# Ranking antibody variants against a mycobacterial DUF732 protein

The target is a DUF732 domain-containing protein from an unclassified Mycobacterium, and the sequence used here may be a single domain of it. The site is mostly helical, with a few loop residues, and is rich in small side chains such as serine, valine and alanine.

Target sequence: MSLAFAPSAAADSAGFLHAVVPTYNNVTPQQLLTAGYNACNAIRGGMNSTDATLQVQKEIGVSVPAAGDIVSAAVVHLGC

The binder is an antibody Fv, with these starting sequences: VH: QITLKESGPTLVKPTQTLTLTCTVSGFSLTDYAVHWIRQPPGKALEWLGVIYITDFTLYNAAFMSRLTITKDNSKNQVVLTMNNMDPVDTATYYCARVGHGNRNFSYWGQGTLVTVSS VL: DIQMTQSPSSLSASVGDRVTITCKASQDISHFLAWYQQKPGKAPKLLIYDADELHTGVPDRFSGSGYGTDFTFTISSLQPEDIATYFCQQYQGTPLTFGQGTKLEIK

Here is the predicted structure of the unmutated complex.
């Protein structure tokens, strides 16, 4: 087996939810996870953090600061 | 007990750079974003920007050419740097955090008045 | 930028009066509106978020309503400790913006 791949950080959906669920109680854990993974996919595809923040806001109807928190937690915990 | 406290100079001359430090306690900067907000005397509050649990920042476009927000997670410090200060920048400067389970600013520092004058 | 316009800019009322303050957004902000109380020399205190949700520990004489562009803040029975400046804040978009405030005084 080649060691050419660095071990990728496994997505830590529990860590992500721990970071955002206590802050945003009007949004379900499933909505948060879906928005987090969608943001992560968009960032991997070249979207900047500002546009990813607006995407999350549009997707789940949270405020701009809340969307920024979700994007940041996704970067830290979901492998982007 | 969650606290935020602003510190730095109270008097700055025009053209100088302001540096303010927000020291936080009762929570980790790896868990919560911190915002900077100012209030000129007798005027409305003005949002300056936010730094998230990563180093991702959003700035108010009116200030972004001269505004930088940084942090040191290990020191529990968030730092505001504002270049080219002008007398119109005289204000009380606050750092603030969003509360647990709500969507707005429930924790504020006591604020620090910065006067910009010759 | 989303402008927040409050009415009135100041108001004087008696203890026990019902007090109403309005806030108008220059564009649709859905329910993303908060109300704050600020006493002289103090940091703002959050009273209401999401237009009508009472923040923890805030007395229930305070309330809010509205959606979209037109929002109302009410004190059902004014108390002496409610003397302060009250202001709204939108958080639909950046920059976050605040109303200019309503100074509330006792007659």
């Amino acid at each position: 087996m080649s060691l050419a791949f660095a071990p990728s950080a496994a997505a830590d959906s529990a860590g992500f939810l721990h970071a955002v669920v206590p802050t945003y109680n009007n949004v379900t854990p499933q909505q948060l996870l879906t928005a987090g993974y969608n943001a992560c996919n968009a960032i991997r595809g070249g979207m900047n953090s500002t546009d990813a923040t607006l995407q999350v806001q549009k997707e789940i109807g949270v405020s701009v600061p809340a969307a920024g928190d979700i994007v940041s937690a996704a970067v830290v915990h979901l492998g982007c | 007990q969650i606290t935020l406290k602003e510190s730095g100079p109270t008097l700055v001359k025009p053209t100088q750079t302001l540096t303010l430090t927000c020291t936080v306690s009762g929570f980790s900067l790896t868990d919560y974003a911190v915002h900077w907000i100012r209030q000129p005397p007798g005027k409305a509050l003005e949002w300056l920007g936010v730094i998230y649990i990563t180093d991702f920042t959003l700035y108010n476009a009116a200030f972004m050419s001269r505004l930088t927000i940084t942090k040191d997670n290990s020191k529990n410090q968030v730092v505001l740097t504002m270049n080219n200060m002008d007398p119109v920048d005289t204000a009380t400067y606050y750092c603030a955090r969003v509360g647990h389970g709500n969507r707005n600013f429930s924790y504020w520092g006591q604020g620090t008045l910065v006067t910009v004058s010759s | 930028d989303i402008q927040m316009t409050q009415s009135p800019s100041s108001l004087s009322a008696s203890v026990g009066d019902r007090v109403t303050i309005t806030c108008k957004a220059s564009q649709d902000i859905s329910h993303f509106l908060a109300w704050y109380q600020q006493k002289p020399g103090k940091a703002p205190k959050l009273l209401i978020y999401d237009a009508d949700e009472l923040h923890t520990g805030v007395p229930d004489r305070f309330s809010g309503s509205g959606y979209g562009t037109d929002f109302t803040f009410t004190i059902s029975s004014l108390q002496p400790e409610d003397i302060a400046t009250y202001f709204c804040q939108q958080y639909q978009g950046t920059p976050l913006t605040f109303g200019q405030g309503t100074k509330l005084e006792i007659k």

Numbering is sequential along each chain and follows no antibody scheme. Binder residues are marked VH or VL. Each trial makes one edit to the baseline, the best design so far, and is ranked against it. Every structure, and every rise, fall or tie in rank, is a computed estimate rather than a measurement.

## CDR-H2 and the target's helices

Trial 1 makes the edit VH F56D, and the variant ranks far lower than the baseline. VH Phe56 rests its ring against the target's Ser49, whereas the aspartate variant cannot be placed on the target with confidence. The edit trades a broad nonpolar surface for a short, charged group that is costly to shield from water, which may explain the drop. The starting design remains the baseline.

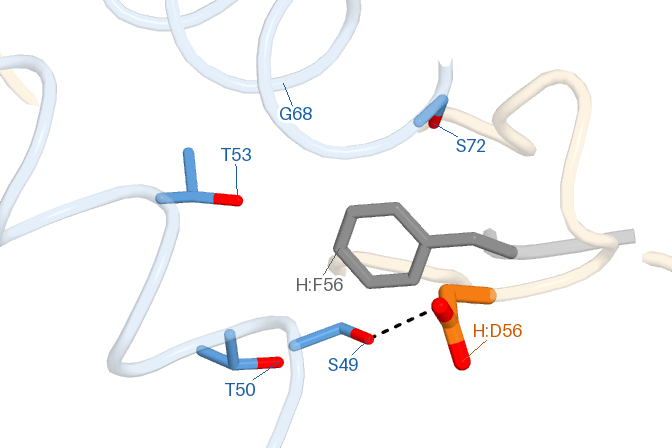
VH F56D is shown with the old side chain in gray, the new one in orange, and target residues including Ser49, Thr50 and Ser72 in blue. Dashes in these pictures mark polar contacts in a single prediction; the text counts only contacts that most of the models share.

In trial 2, VH Y52E ranks lower and is set aside. VH Tyr52 lies over the target's Gly68 and Asp69, and no reliable pose emerges with glutamate. Glycine leaves a helix surface open to a flat ring. Glutamate probably covers that surface less well, and it would also bring a negative charge close to Asp69.

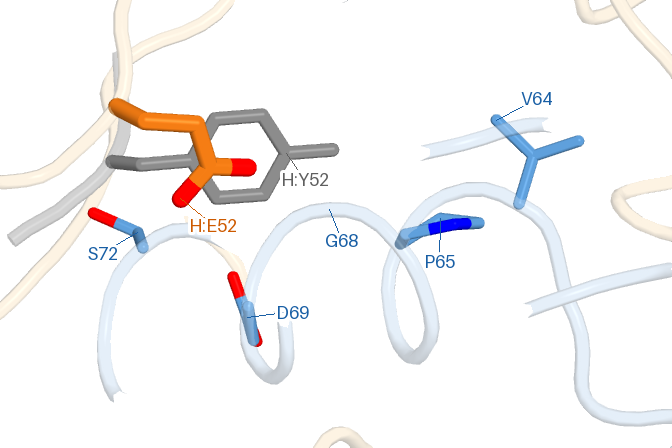
VH Y52E appears beside target residues Pro65, Gly68, Asp69 and Ser72.

## The VL loops and the target's Gly61 to Pro65 stretch

VL F32V, the edit in trial 3, lowers the rank. In CDR-L1, VL Phe32 spans the target's loop residues Gly61, Val62 and Ser63. The valine variant's placement is uncertain, so its contacts are unknown. Valine is still hydrophobic but is likely too short to cover the same stretch, and the baseline keeps phenylalanine.

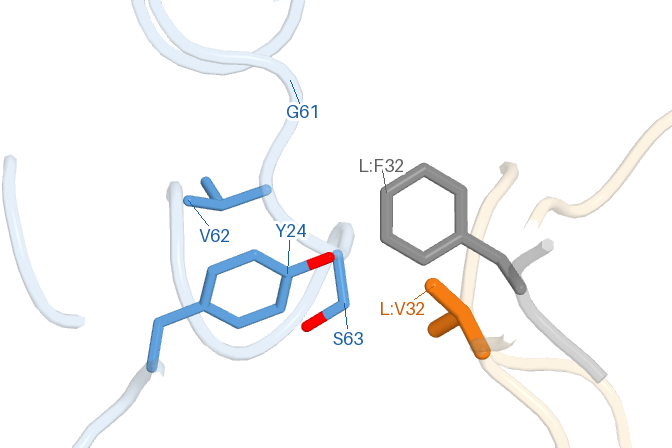
VL F32V is drawn with the target's Tyr24, Gly61, Val62 and Ser63.

With VL L96N in trial 4, the design ranks far lower. VL Leu96, in CDR-L3, meets the nonpolar ring of the target's Pro65, while asparagine yields no dependable model of the complex. The two side chains are fairly close in size, which points to polarity as the problem, since a proline ring offers an amide no hydrogen-bond partner. Leucine stays.

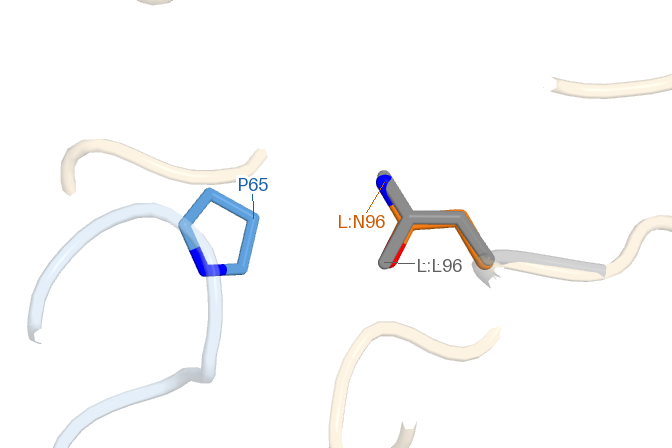
VL L96N is shown near the target's Pro65, with the variant laid onto the baseline's pose.

## CDR-H3 and CDR-H2

Trial 5 tests VH H100K, which ranks about level with the baseline. In CDR-H3, VH His100 touches the target's Pro22 and hydrogen-bonds to its backbone. Lysine makes no lasting contact with the target. Losing these interactions at no clear cost suggests that they contribute little, but the edit brings no gain and is not kept.

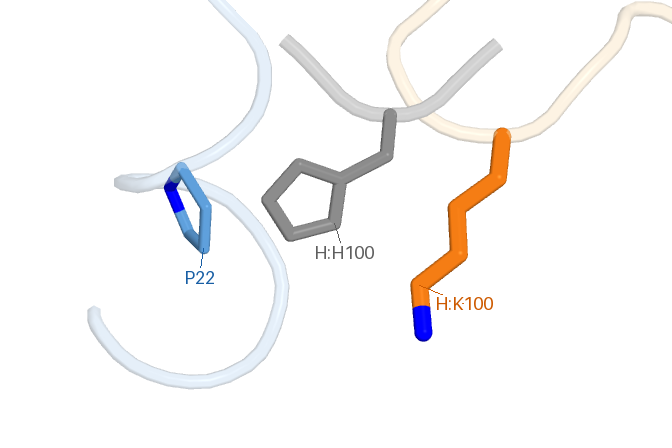
VH H100K is pictured with the target's Pro22.

Trial 6, VH I53W, sends the rank far lower. VH Ile53 in CDR-H2 fits against the target's Ser72 and Val76, one helical turn apart. With tryptophan, the binder has no well-defined position. Both residues are hydrophobic, so the likelier cause is an indole ring too bulky for the space. The baseline retains isoleucine.

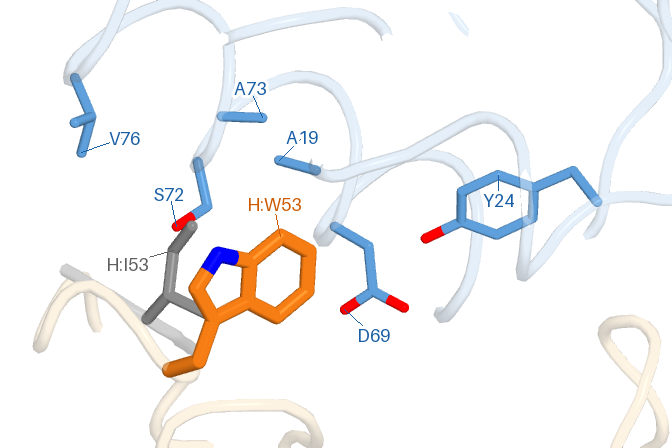
VH I53W is shown among target residues including Tyr24, Ser72, Ala73 and Val76.

## CDR-L1 and CDR-L3

VL F32T ranks far lower in trial 7 and is discarded. The baseline's ring covers the target's Gly61 to Ser63, but no trustworthy arrangement is found for threonine. Threonine resembles valine in shape, with a hydroxyl replacing one methyl group. Its larger drop suggests that this position benefits from both reach and nonpolar character.

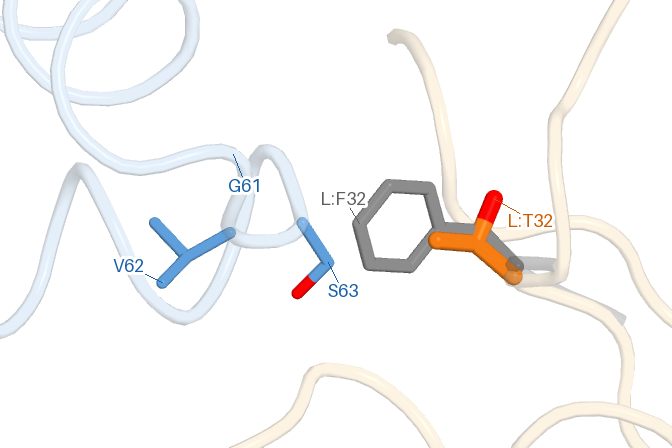
VL F32T is overlaid on the baseline's pose beside the target's Gly61, Val62 and Ser63.

Trial 8 introduces VL T94P, and the result ranks lower. VL Thr94 contacts the target's Val64, while the proline variant's pose is too uncertain to interpret. Proline restricts the backbone and removes an amide hydrogen, so it may disturb the shape of CDR-L3. The edit is not carried forward.

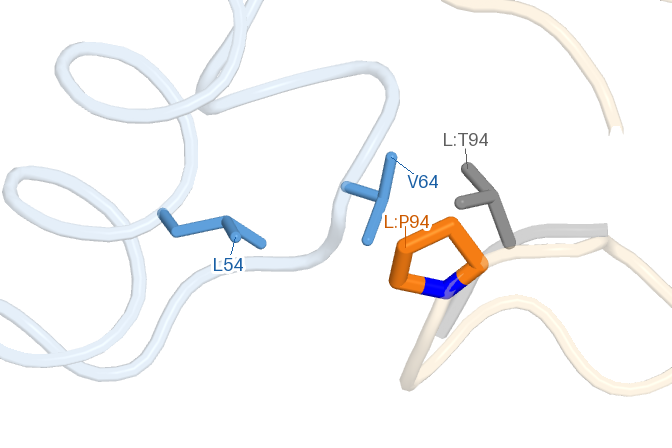
VL T94P appears with the target's Leu54 and Val64.

For VL Y91F in trial 9, the rank is far lower. VL Tyr91 sits against the target's Ser63 and Pro65 and forms a backbone-to-backbone hydrogen bond with Val64. Phenylalanine lacks only the hydroxyl and could in principle do all of this, yet the variant gives no convincing pose. The contacts do not explain the loss. Tyrosine is retained.

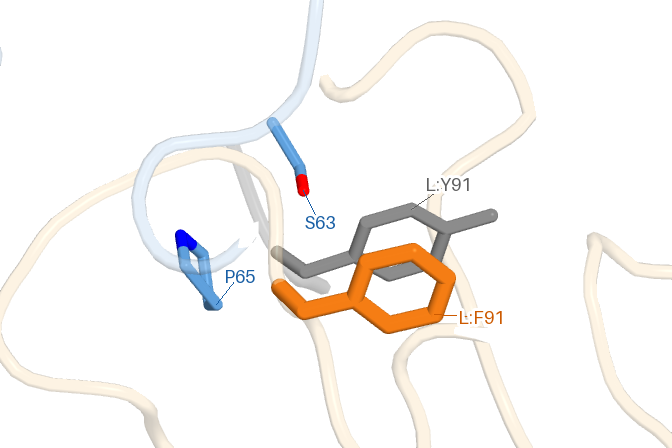
VL Y91F is drawn next to the target's Ser63 and Pro65.

## CDR-H2 near the target's Thr50 and Val75

The edit in trial 10, VH T54Y, ranks lower and is dropped. VH Thr54 nestles against the target's Ser72 and Val75, and the tyrosine variant cannot be positioned reliably. A large ring may be hard to accommodate so close to the helix.

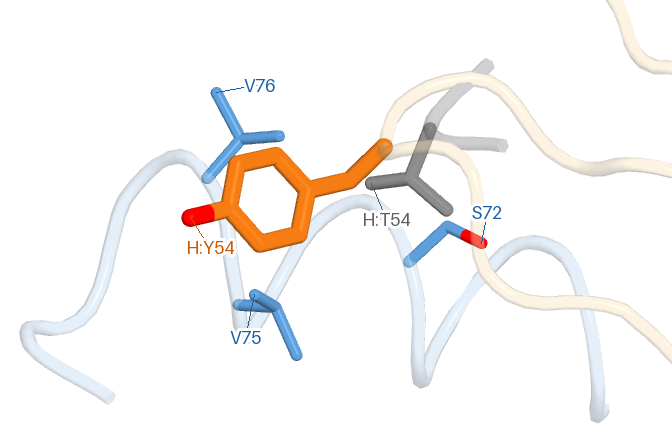
VH T54Y is shown with the target's Ser72, Val75 and Val76.

In trial 11, VH L58S leaves the rank essentially unchanged. VH Leu58 touches the target's Thr50, while serine holds no consistent contact. Nearby, VH Tyr52 also loses its packing against the target's Asp69. The tie suggests that leucine's nonpolar bulk adds little here, and the baseline stays as it is.

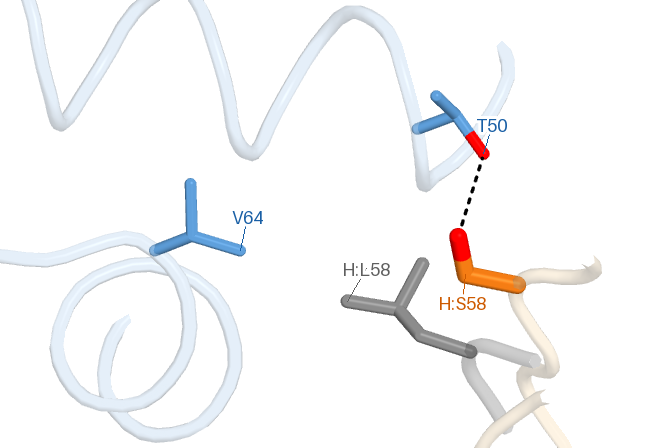
VH L58S is pictured alongside the target's Thr50 and Val64.

Trial 12 makes VH F56Q, which ranks far lower. In place of the ring's contact with the target's Ser49, there is no credible pose to inspect. Glutamine is neutral and longer than aspartate, so charge alone is unlikely to explain trial 1. Both edits remove the aromatic surface, which is the simpler explanation. VH Phe56 stays.

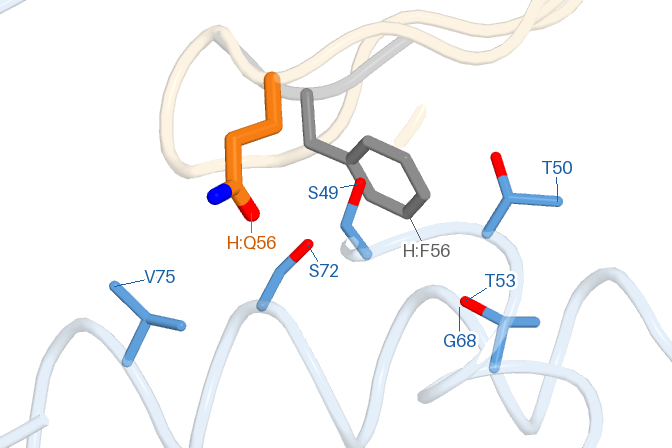
VH F56Q appears among target residues including Ser49, Thr50, Ser72 and Val75.

With VH T54N in trial 13, the design ranks higher and becomes the new baseline. VH Asn54 lies against the target's Ser72 and Val75, just as threonine does. Elsewhere, packing is lost between VH His100 and the target's Pro22, and between VL Phe32 and the target's Gly61. These contacts do not account for the gain. Taken with the tyrosine result, it suggests a preference for a compact side chain, with asparagine's shape perhaps suiting the loop better than threonine's.

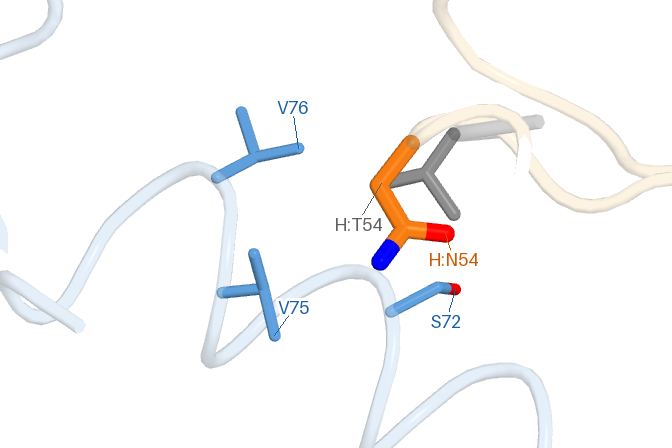
VH T54N is drawn beside the target's Ser72, Val75 and Val76.

## CDR-L3 at the target's Val64

Trial 14 adds VL T94W to the baseline carrying VH Asn54, and the variant ranks higher. In that baseline, VL Thr94 only grazes the target's Val64. Tryptophan rests against both Val64 and Pro65, although VH Asn102 loses its packing against the target's Ala66. The broad indole probably covers this nonpolar patch better than threonine or proline can, and it does not constrain the backbone as proline does. The edit joins the baseline.

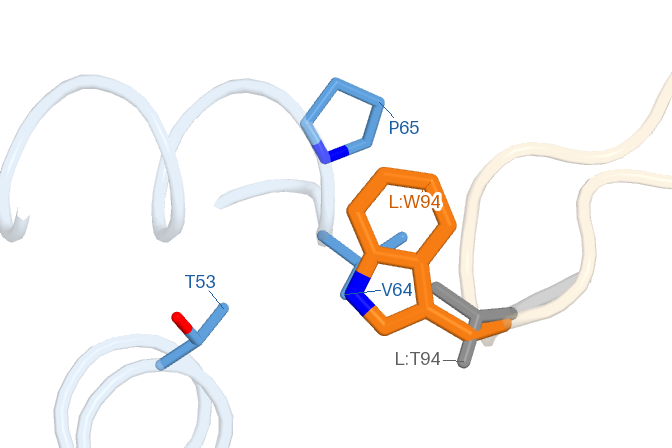
VL T94W is shown with the target's Thr53, Val64 and Pro65.

## CDR-H2 at the target's Thr50

VH L58D, in trial 15, ranks higher than the baseline carrying VH Asn54 and VL Trp94, and it is kept. Leucine makes only glancing contact with the target's Thr50, whereas aspartate forms a hydrogen bond to it. VH Phe56 also gains contact with the target's Val75. Serine, tried on an earlier baseline, makes no steady contact and brings no gain, so the benefit seems to require a polar group that actually reaches Thr50.

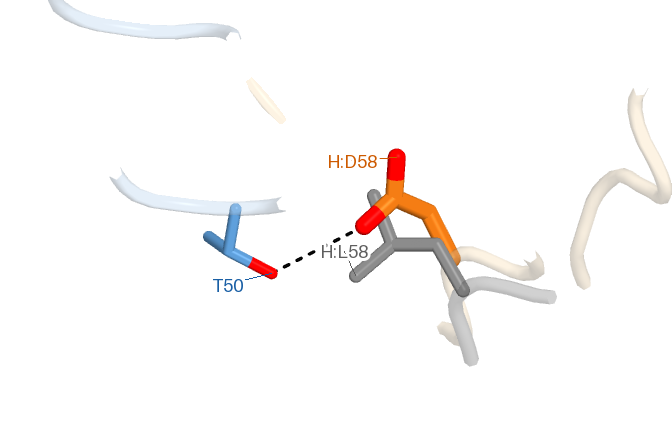
VH L58D appears next to the target's Thr50.

## The interface as a whole

The best design combines VH T54N, VL T94W and VH L58D. It ranks far higher than the start, and its interface is predicted with confidence.

Its sequences are: VH: QITLKESGPTLVKPTQTLTLTCTVSGFSLTDYAVHWIRQPPGKALEWLGVIYINDFTDYNAAFMSRLTITKDNSKNQVVLTMNNMDPVDTATYYCARVGHGNRNFSYWGQGTLVTVSS VL: DIQMTQSPSSLSASVGDRVTITCKASQDISHFLAWYQQKPGKAPKLLIYDADELHTGVPDRFSGSGYGTDFTFTISSLQPEDIATYFCQQYQGWPLTFGQGTKLEIK

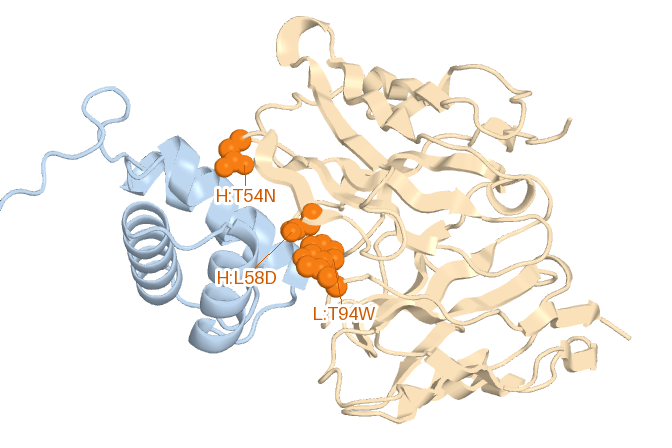
The whole complex is shown with the target in pale blue, the binder in pale orange, and the side chains that differ from the start as orange spheres.

In this model, CDR-H2 lies along the target's helix from Gly68 to Val76, and the VL loops cover its Val62 to Pro65. VH His100 and VH Asn102 are again seen against the target's Pro22 and Ala66, respectively, so contacts that come and go between models deserve cautious reading. VH Asn102 also hydrogen-bonds to the target's Asp69, and the backbone of VL Gln92 to its Gln57, but neither position is tested by an edit.

Against the target's helices, the predictions favor aromatic rings at VH 52 and VH 56, a medium-sized hydrophobic residue such as isoleucine at VH 53, and a compact asparagine at VH 54. At VH 58 they favor aspartate, which can hydrogen-bond to the target's Thr50. Around the target's Val62 to Pro65, they favor broad, largely nonpolar cover from VL Phe32, VL Tyr91, VL Trp94 and VL Leu96. VH 100 appears more tolerant, at least of lysine.

The predictions disfavor replacing the interface rings with small or polar side chains, putting large rings at VH 53 or VH 54, and placing proline at VL 94 or a polar amide at VL 96. They also favor leaving VL Tyr91 intact, hydroxyl included.